# A minibinder against purine nucleoside phosphorylase

The target is purine nucleoside phosphorylase from Saccharospirillaceae.

Target sequence: MSFEYANWPLPDNVRAGWSDRIGGVSEGPFHGLNLGRHVADKPEHVALNRQHLAEQLLGRPSIAWLNQTHSTVVTEASQADSSKSQDASYSTDTKHACCVMTADCLPVFFWQHDGNKVAVAHAGWRGLADGILAETMAVFDQPEKVSCGIGPAISQANFQVGEDVIDAFSSWPEYRNFFRAQSQVGKYLADLPGLAKDQLLRLGASSVYLSELCSFDDATRFYSYRRDGVTGRMANLIWRVDESAG

Starting binder sequence: VPTPEELIRSGNFQEFARFLGRQNRARRREILERARGSSGLSPEARELLRAQMLDLDDDGDDDEERRRRRRQD

Backbone model:
């Protein structure tokens, strides 16, 4: 079993965390607990792995799997629909877990301090530049009563990008603070966690917590597209538990 | 040894993925672009290639081959 609960100051009725690749039945480039269906793994292995994950979750919520396309579309977890582009979900019930899958992209968690609304967003550089975090924050009435967290993702040291990426952020205030020029002309190391934290704070989030885990650096725990190319996916989940289910 | 195009057309997605995983990023892009442009793809193959291209495009690394091709336009 390979699900790490976040050690952030969550409300008592909120759980958040992420899977890693340990365990599961997938083989080859997907070795371990692959949860992504779109990566050419065997459907029956993904189904077994998803079942193994679901059995680990306190309260046994129904996991809202999304069809992530780097969009800015946010859905209610109960309305998740694999036929539509959806890159974030939110929930106010205790029956559904909000879920995004990653292999380097940012999983960004949102929780209202009273524990009554939660969300998670999938933010690669394209979704981040296009405003997925703003769209996700917009489902909360009072951003100052929302805290955020960033789960395992690719670190700046490992995320070399080209001109396309830095140009996408050129209208962001002081965007150059989040890119380090490399000796190779036109190449930069991009600090996506830093960009995301800056966006969330400007959107009014009360606090932003970082896991400080790099998906690229820890090949024994995490799938990384940048490191391995075709590979599996981790799940990043946030959900509410029924206080009477104790 | 089957080509990547033959693997994807025949629905041999695991073997296609294994082949892709052994390639550097420039070769992965070349293979995906060529496969996506071929005829006779099943709906499942088209969806797999679309998903793989989404991952590659969001990677954000402007490799020399892609930059060279764009300048030739």
């Amino acid at each position: 079993m390979s699900f790490e609960y976040a050690n952030w100051p969550l409300p008592d009725n909120v759980r958040a965390g992420w899977s890693d690749r340990i365990g599961g039945v997938s083989e080859g480039p997907f070795h371990g607990l692959n949860l992504g269906r779109h990566v050419a793994d065997k459907p029956e292995h993904v189904a077994l792995n998803r079942q193994h994950l679901a059995e680990q979750l306190l309260g046994r919520p129904s996991i809202a799997w999304l069809n992530q396309t780097h969009s800015t579309v946010v859905t209610e977890a109960s309305q998740a629909d694999s036929s539509k582009s959806q890159d974030a979900s939110y929930s106010t019930d205790t029956k559904h877990a909000c879920c995004v899958m990653t292999a380097d992209c940012l999983p960004v968690f949102f929780w209202q301090h009273d524990g009554n609304k939660v969300a998670v967003a999938h933010a690669g550089w394209r979704g981040l530049a296009d405003g997925i975090l703003a769209e996700t924050m917009a489902v909360f009435d009072q951003p100052e009563k929302v805290s955020c967290g960033i789960g395992p993702a690719i670190s700046q040291a490992n995320f070399q990008v080209g001109e396309d990426v830095i140009d996408a952020f050129s209208s962001w205030p002081e965007y150059r603070n989040f890119f380090r020029a490399q000796s190779q002309v036109g190449k930069y190391l991009a600090d996506l966690p830093g960009l995301a934290k800056d966006q969330l704070l400007r959107l009014g989030a009360s606090s932003v917590y970082l896991s400080e885990l790099c998906s690229f650096d820890d090949a024994t725990r995490f799938y990384s597209y940048r490191r391995d190319g075709v590979t599996g996916r981790m799940a990043n989940l946030i959900w509410r538990v029924d206080e009477s289910a104790g | 040894v089957p080509t990547p195009e033959e693997l994807i057309r025949s629905g041999n997605f695991q073997e296609f993925a294994r082949f892709l995983g052994r390639q550097n990023r420039a070769r992965r892009r070349e293979i995906l672009e060529r496969a996506r442009g071929s005829s006779g793809l099943s709906p499942e193959a088209r969806e797999l290639l679309r998903a793989q291209m989404l991952d590659l495009d969001d990677d954000g690394d402007d490799d020399e081959e892609r930059r060279r091709r764009r300048r030739q336009d």

All structures and effects on binding described here are computed, not measured.

## Helix 4 and the adjoining loop

The first step assesses G60M, and the variant is predicted to underperform the starting design. In the loop after helix 4, binder G60 forms a backbone-to-backbone hydrogen bond with target G162. Methionine rests against target W125 but gives up that bond, apparently a poor exchange. The starting design remains the template, the best design so far, on which each step builds.

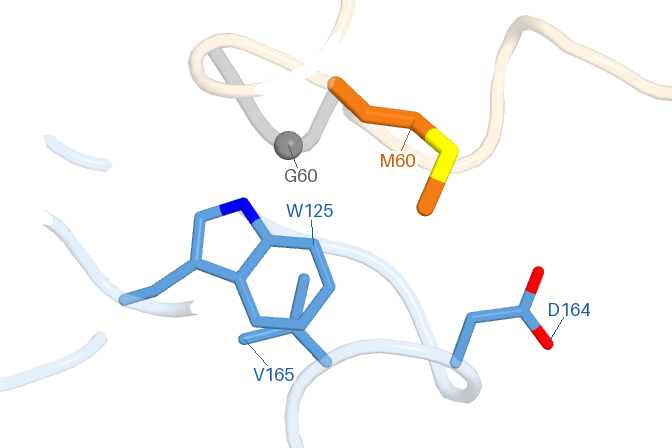
G60M near target W125, D164 and V165, with the old residue gray, the new one orange and target residues blue. Dashes in these pictures mark polar contacts in a single prediction; some don't hold up in repeat predictions, and the text doesn't count them.

L54R versus the template gives stronger predicted binding, and this variant becomes the new template. Arginine lies against target T69 and H70 just as leucine does, so its own contacts do not explain the gain. The benefit may be indirect: binder D58 gains a salt bridge with target R126, and binder D61 a hydrogen bond to target Q160.

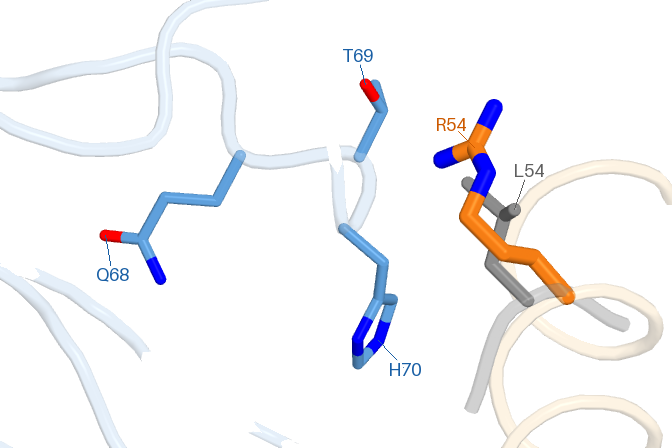
L54R beside target Q68, T69 and H70.

Relative to the template, F13W with D62F weakens the predicted interaction. On helix 2, either ring at position 13 meets target A40. In the loop, F62 contacts target Q160 and R226 but lacks aspartate's backbone hydrogen bond to target K187. The bond to target G162 shifts from binder G60 to D61, and binder R66 loses its salt bridge with target D164. This rearrangement may be the cost, though neither substitution is isolated.

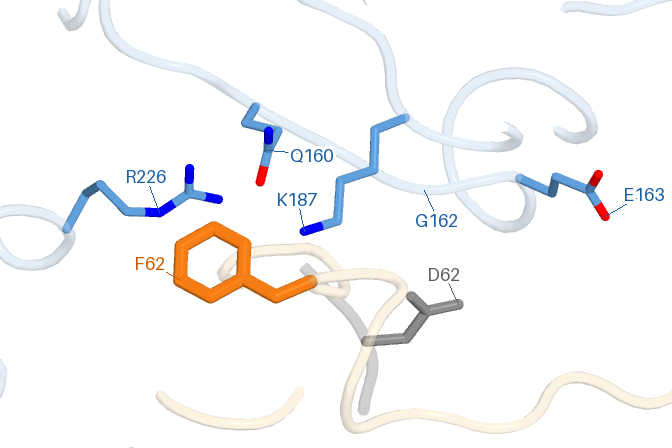
D62F among target Q160, G162, K187 and R226.

Assessed alone, D62T is predicted to underperform the template. It removes a negative charge near target D164, but threonine only grazes target G162, and the backbone bond to target K187 disappears. Binder D58 and D61 also lose their links to target R126 and Q160. Both replacements at position 62 suggest that aspartate's support of the loop outweighs the nearby repulsion.

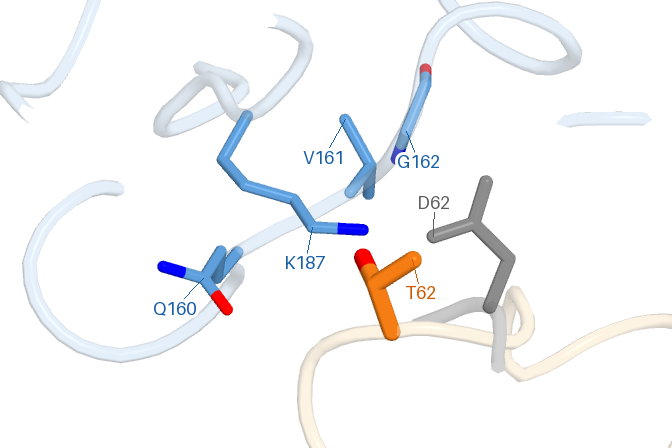
D62T near target Q160, G162 and K187, with the old binder laid onto the new pose.

D57F with D58E is predicted to be about equivalent to the template and is not kept. Both helix 4 side chains now lie against target R126, and E58 preserves the salt bridge to it. The binder loop's lost hydrogen bonds to target Q160 and K187 may offset the added packing.

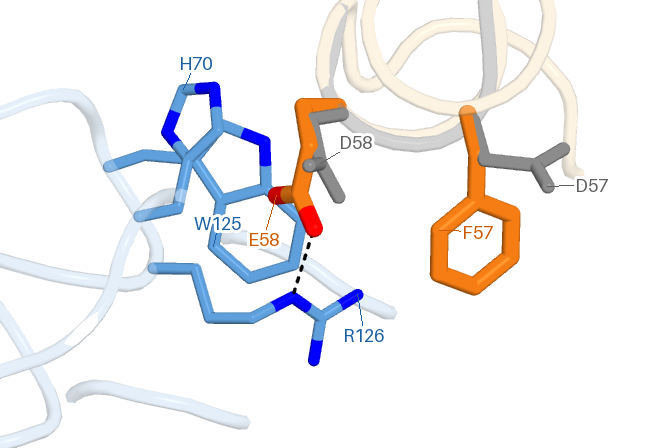
D57F and D58E beside target H70, W125 and R126.

## Helix 2 and the acidic end of helix 4

Relative to the template, Q14R with R25I makes the predicted interaction far weaker, and the binder can no longer be placed reliably. In the template, binder Q14 touches target F30 and K42 and hydrogen-bonds to target D41, while R25 on helix 3 has no lasting partner on the target. Repulsion from target K42 or a disturbed binder fold could be responsible, but neither can be confirmed.

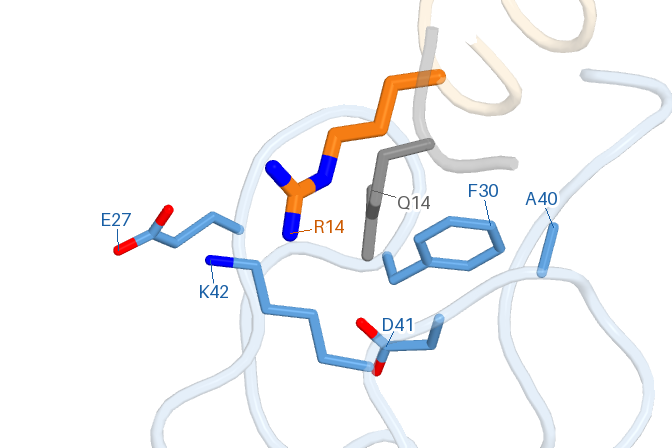
Q14R with target E27, F30, D41 and K42.

The next step assesses D59L, which is predicted to fall far short of the template and leaves the binding position uncertain. Binder D59 leans on target Y225 and holds target R226 through a salt bridge and a backbone hydrogen bond. Leucine is similar in size but cannot pair with arginine's charge, a likely reason for the loss.

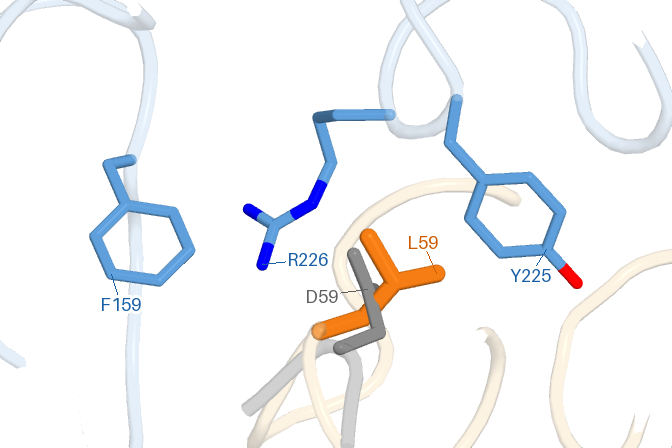
D59L with target F159, Y225 and R226.

D59Q versus the template gives far weaker predicted binding. Glutamine keeps the contact with target Y225 and hydrogen-bonds to target R226, but forms no salt bridge. Binder D58 and D61 lose their salt bridges too. Polarity alone seems insufficient at position 59.

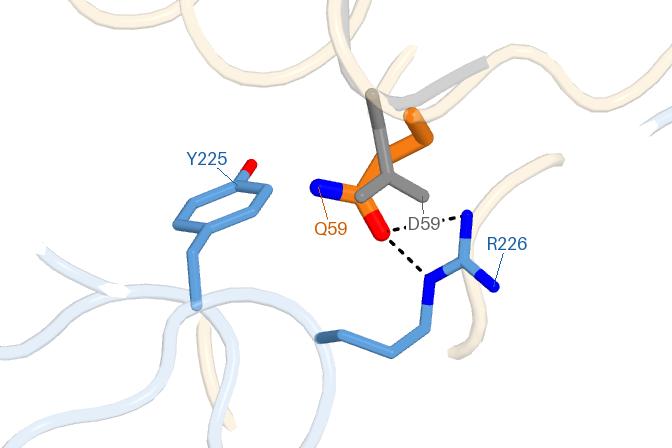
D59Q beside target Y225 and R226.

## The patch around target V39 and A40

Relative to the template, F13Y with L48I makes the predicted interaction neither stronger nor weaker, and the pair is set aside. Both binder positions still meet target A40. Isoleucine loses leucine's contact with target V39, at no evident cost in this pairing.

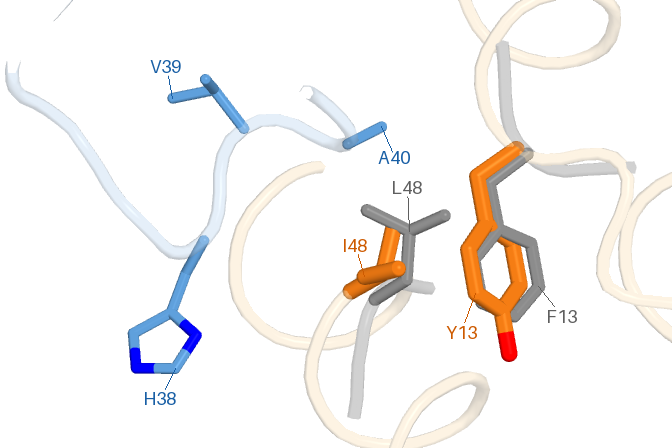
F13Y and L48I near target H38, V39 and A40.

Assessed together, L48Y and R67K are predicted to underperform the template. Binder Y48 still covers target V39 and A40, while K67 on helix 5 only brushes target Q184. Binder Q52 gains a hydrogen bond to the backbone of target H38, and binder D61 loses its bond to target Q160. These contacts offer no clear explanation.

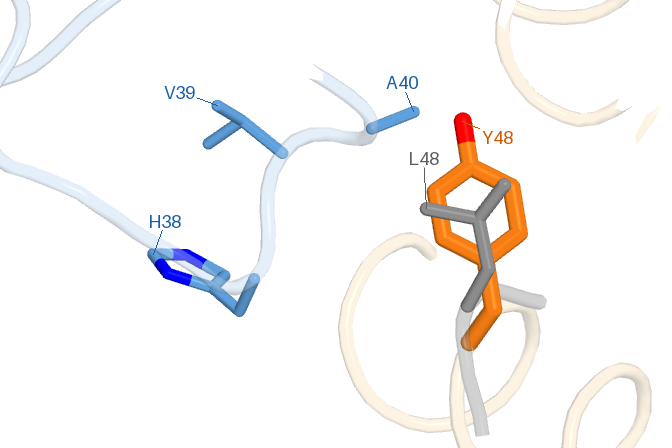
L48Y beside target H38, V39 and A40.

## The loop and helices 2 and 5

G60F versus the template is far weaker in predicted binding. The ring scarcely reaches target R226, and the binder loop loses its hydrogen bonds to target G162, Q160 and K187. Together with G60M, this suggests that the loop needs glycine's small size or backbone freedom to lie against the target.

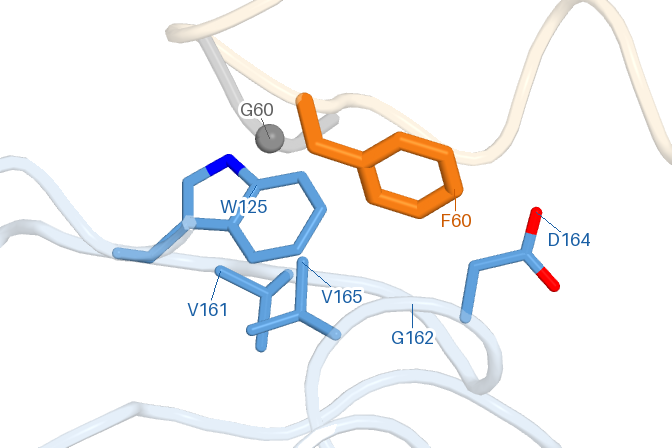
G60F near target W125, V161, G162 and D164.

Relative to the template, F13M with L20G makes the modelled interaction far weaker. Binder M13 still meets target A40, while G20 trades side-chain packing against target V230 for a backbone hydrogen bond. Binder R22 now engages target R226, bringing like charges together. Lost nonpolar contact and glycine's tendency to loosen a helix are plausible causes, although F13M may contribute.

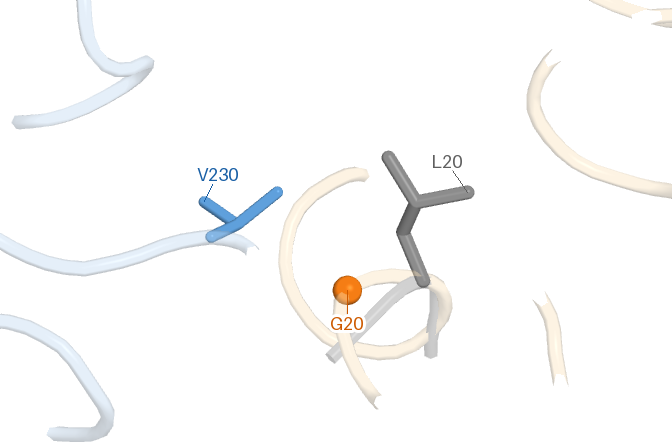
L20G beside target V230.

Assessed alone, R67K is predicted to perform like the template and is not adopted. Arginine only skims target Q184 and K187, and lysine makes no persistent contact. This points to L48Y as the likely liability in the earlier pair, perhaps because tyrosine is too bulky for a site that accepts leucine or isoleucine.

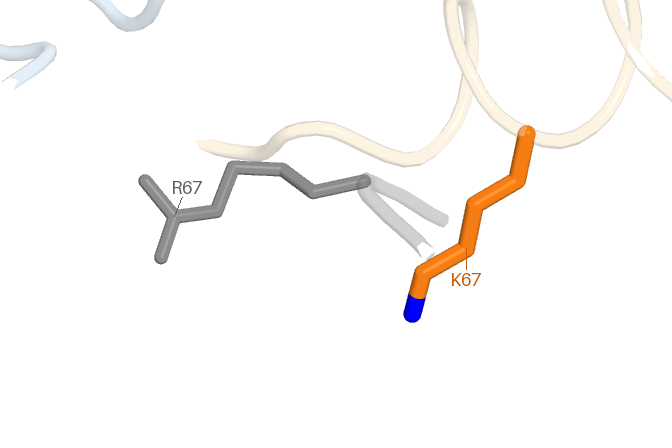
R67K, with the old binder laid onto the new pose and no target residue close enough to draw.

F13Y versus the template is about equivalent in predicted binding, so phenylalanine stays. Either ring rests on target A40, and the added hydroxyl finds no partner on the target.

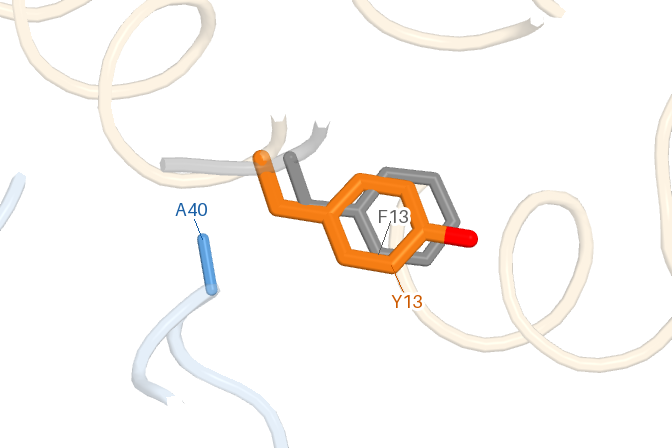
F13Y beside target A40.

## The binding faces of helices 2 and 4

Relative to the template, Q14Y with L56F strengthens the predicted interaction, and both are carried forward. Binder Y14 gives up glutamine's hydrogen bond to target D41, lies against target F30, D41 and K42, and bonds to the backbone of target E27. Binder F56 keeps its backbone bond to target Y225, and neighbouring D55 gains a hydrogen bond to target H38. A ring with a polar tip plausibly suits the mixed surface facing position 14, but the credit belongs to the pair.

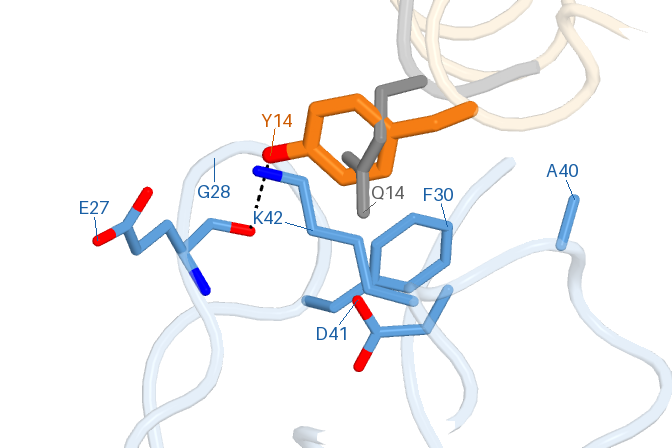
Q14Y among target E27, F30, D41 and K42.

Assessed together, Y14R and D55E are predicted to underperform the new template by a wide margin. Binder R14 forms a salt bridge with target E27, but leaves target F30 and sits near the positive target K42. Binder E55 keeps the salt bridge with target R233 while losing the bond to target H38, and binder F56 loses its bond to target Y225. Either the added charge or the longer acid could be at fault.

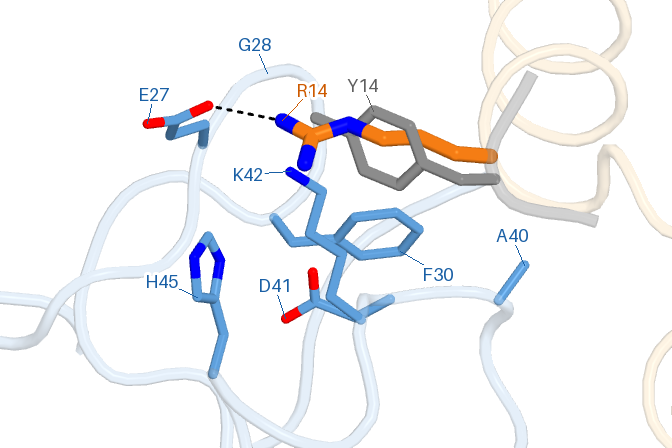
Y14R among target E27, F30, D41 and K42.

R18T with D59N, versus the template, gives far weaker predicted binding. Binder T18 retains little of arginine's contact with target P29. Binder N59 has nearly aspartate's shape, yet offers target R226 a hydrogen bond in place of the salt bridge. The result fits a need for negative charge at position 59, though R18T may share the cost.

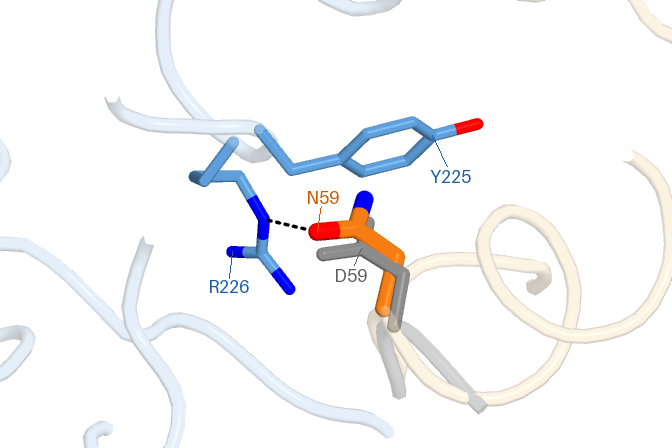
D59N beside target Y225 and R226.

Relative to the template, A17M with D58E makes the predicted interaction stronger, and both are kept. Binder M17 exchanges alanine's contact with target F30 for the nonpolar target V39 and V230. Binder E58 retains the salt bridge with target R126 and adds hydrogen bonds to the backbone of target W125 and R126. Greater reach may help at both sites, but neither substitution is tested alone, and D58E brings no net gain when paired with D57F.

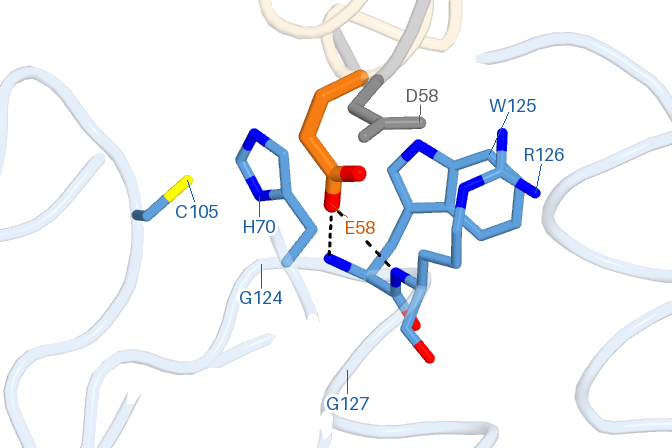
D58E among target H70, G124, W125 and R126.

## The whole interface

The best design carries Q14Y, A17M, L54R, L56F and D58E. It is predicted to bind far better than the starting design, with a confidently modelled interface.

Final binder sequence: VPTPEELIRSGNFYEFMRFLGRQNRARRREILERARGSSGLSPEARELLRAQMRDFDEDGDDDEERRRRRRQD

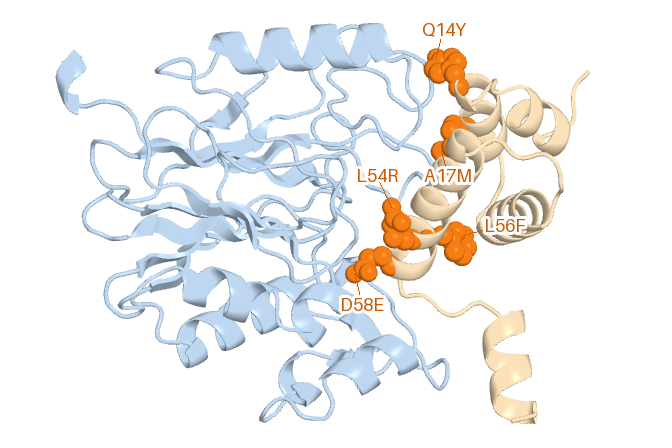
The final complex, with the target pale blue, the binder pale orange and the side chains that differ from the start as orange spheres.

The predictions favor an acidic stretch matched to the target's basic residues: binder D55, E58, D59 and D61 pair with target R233, R126, R226 and K187, respectively. The evidence is clearest for D59, where every variant with a neutral replacement fares far worse. Nearby, they favor arginine over leucine at binder position 54, glycine at 60 and aspartate at 62, despite its like-charged neighbour on the target.

Elsewhere they favor packing side chains on the binder: phenylalanine or tyrosine at 13, leucine at 20, and leucine or isoleucine at 48, along with Y14 and M17, each supported only as part of a pair. The changes to avoid are neutralizing position 59, adding bulk at 60 and probably placing tyrosine at 48. Arginine at 14, glycine at 20 and glutamate at 55 are also suspect, although each appears only alongside another substitution.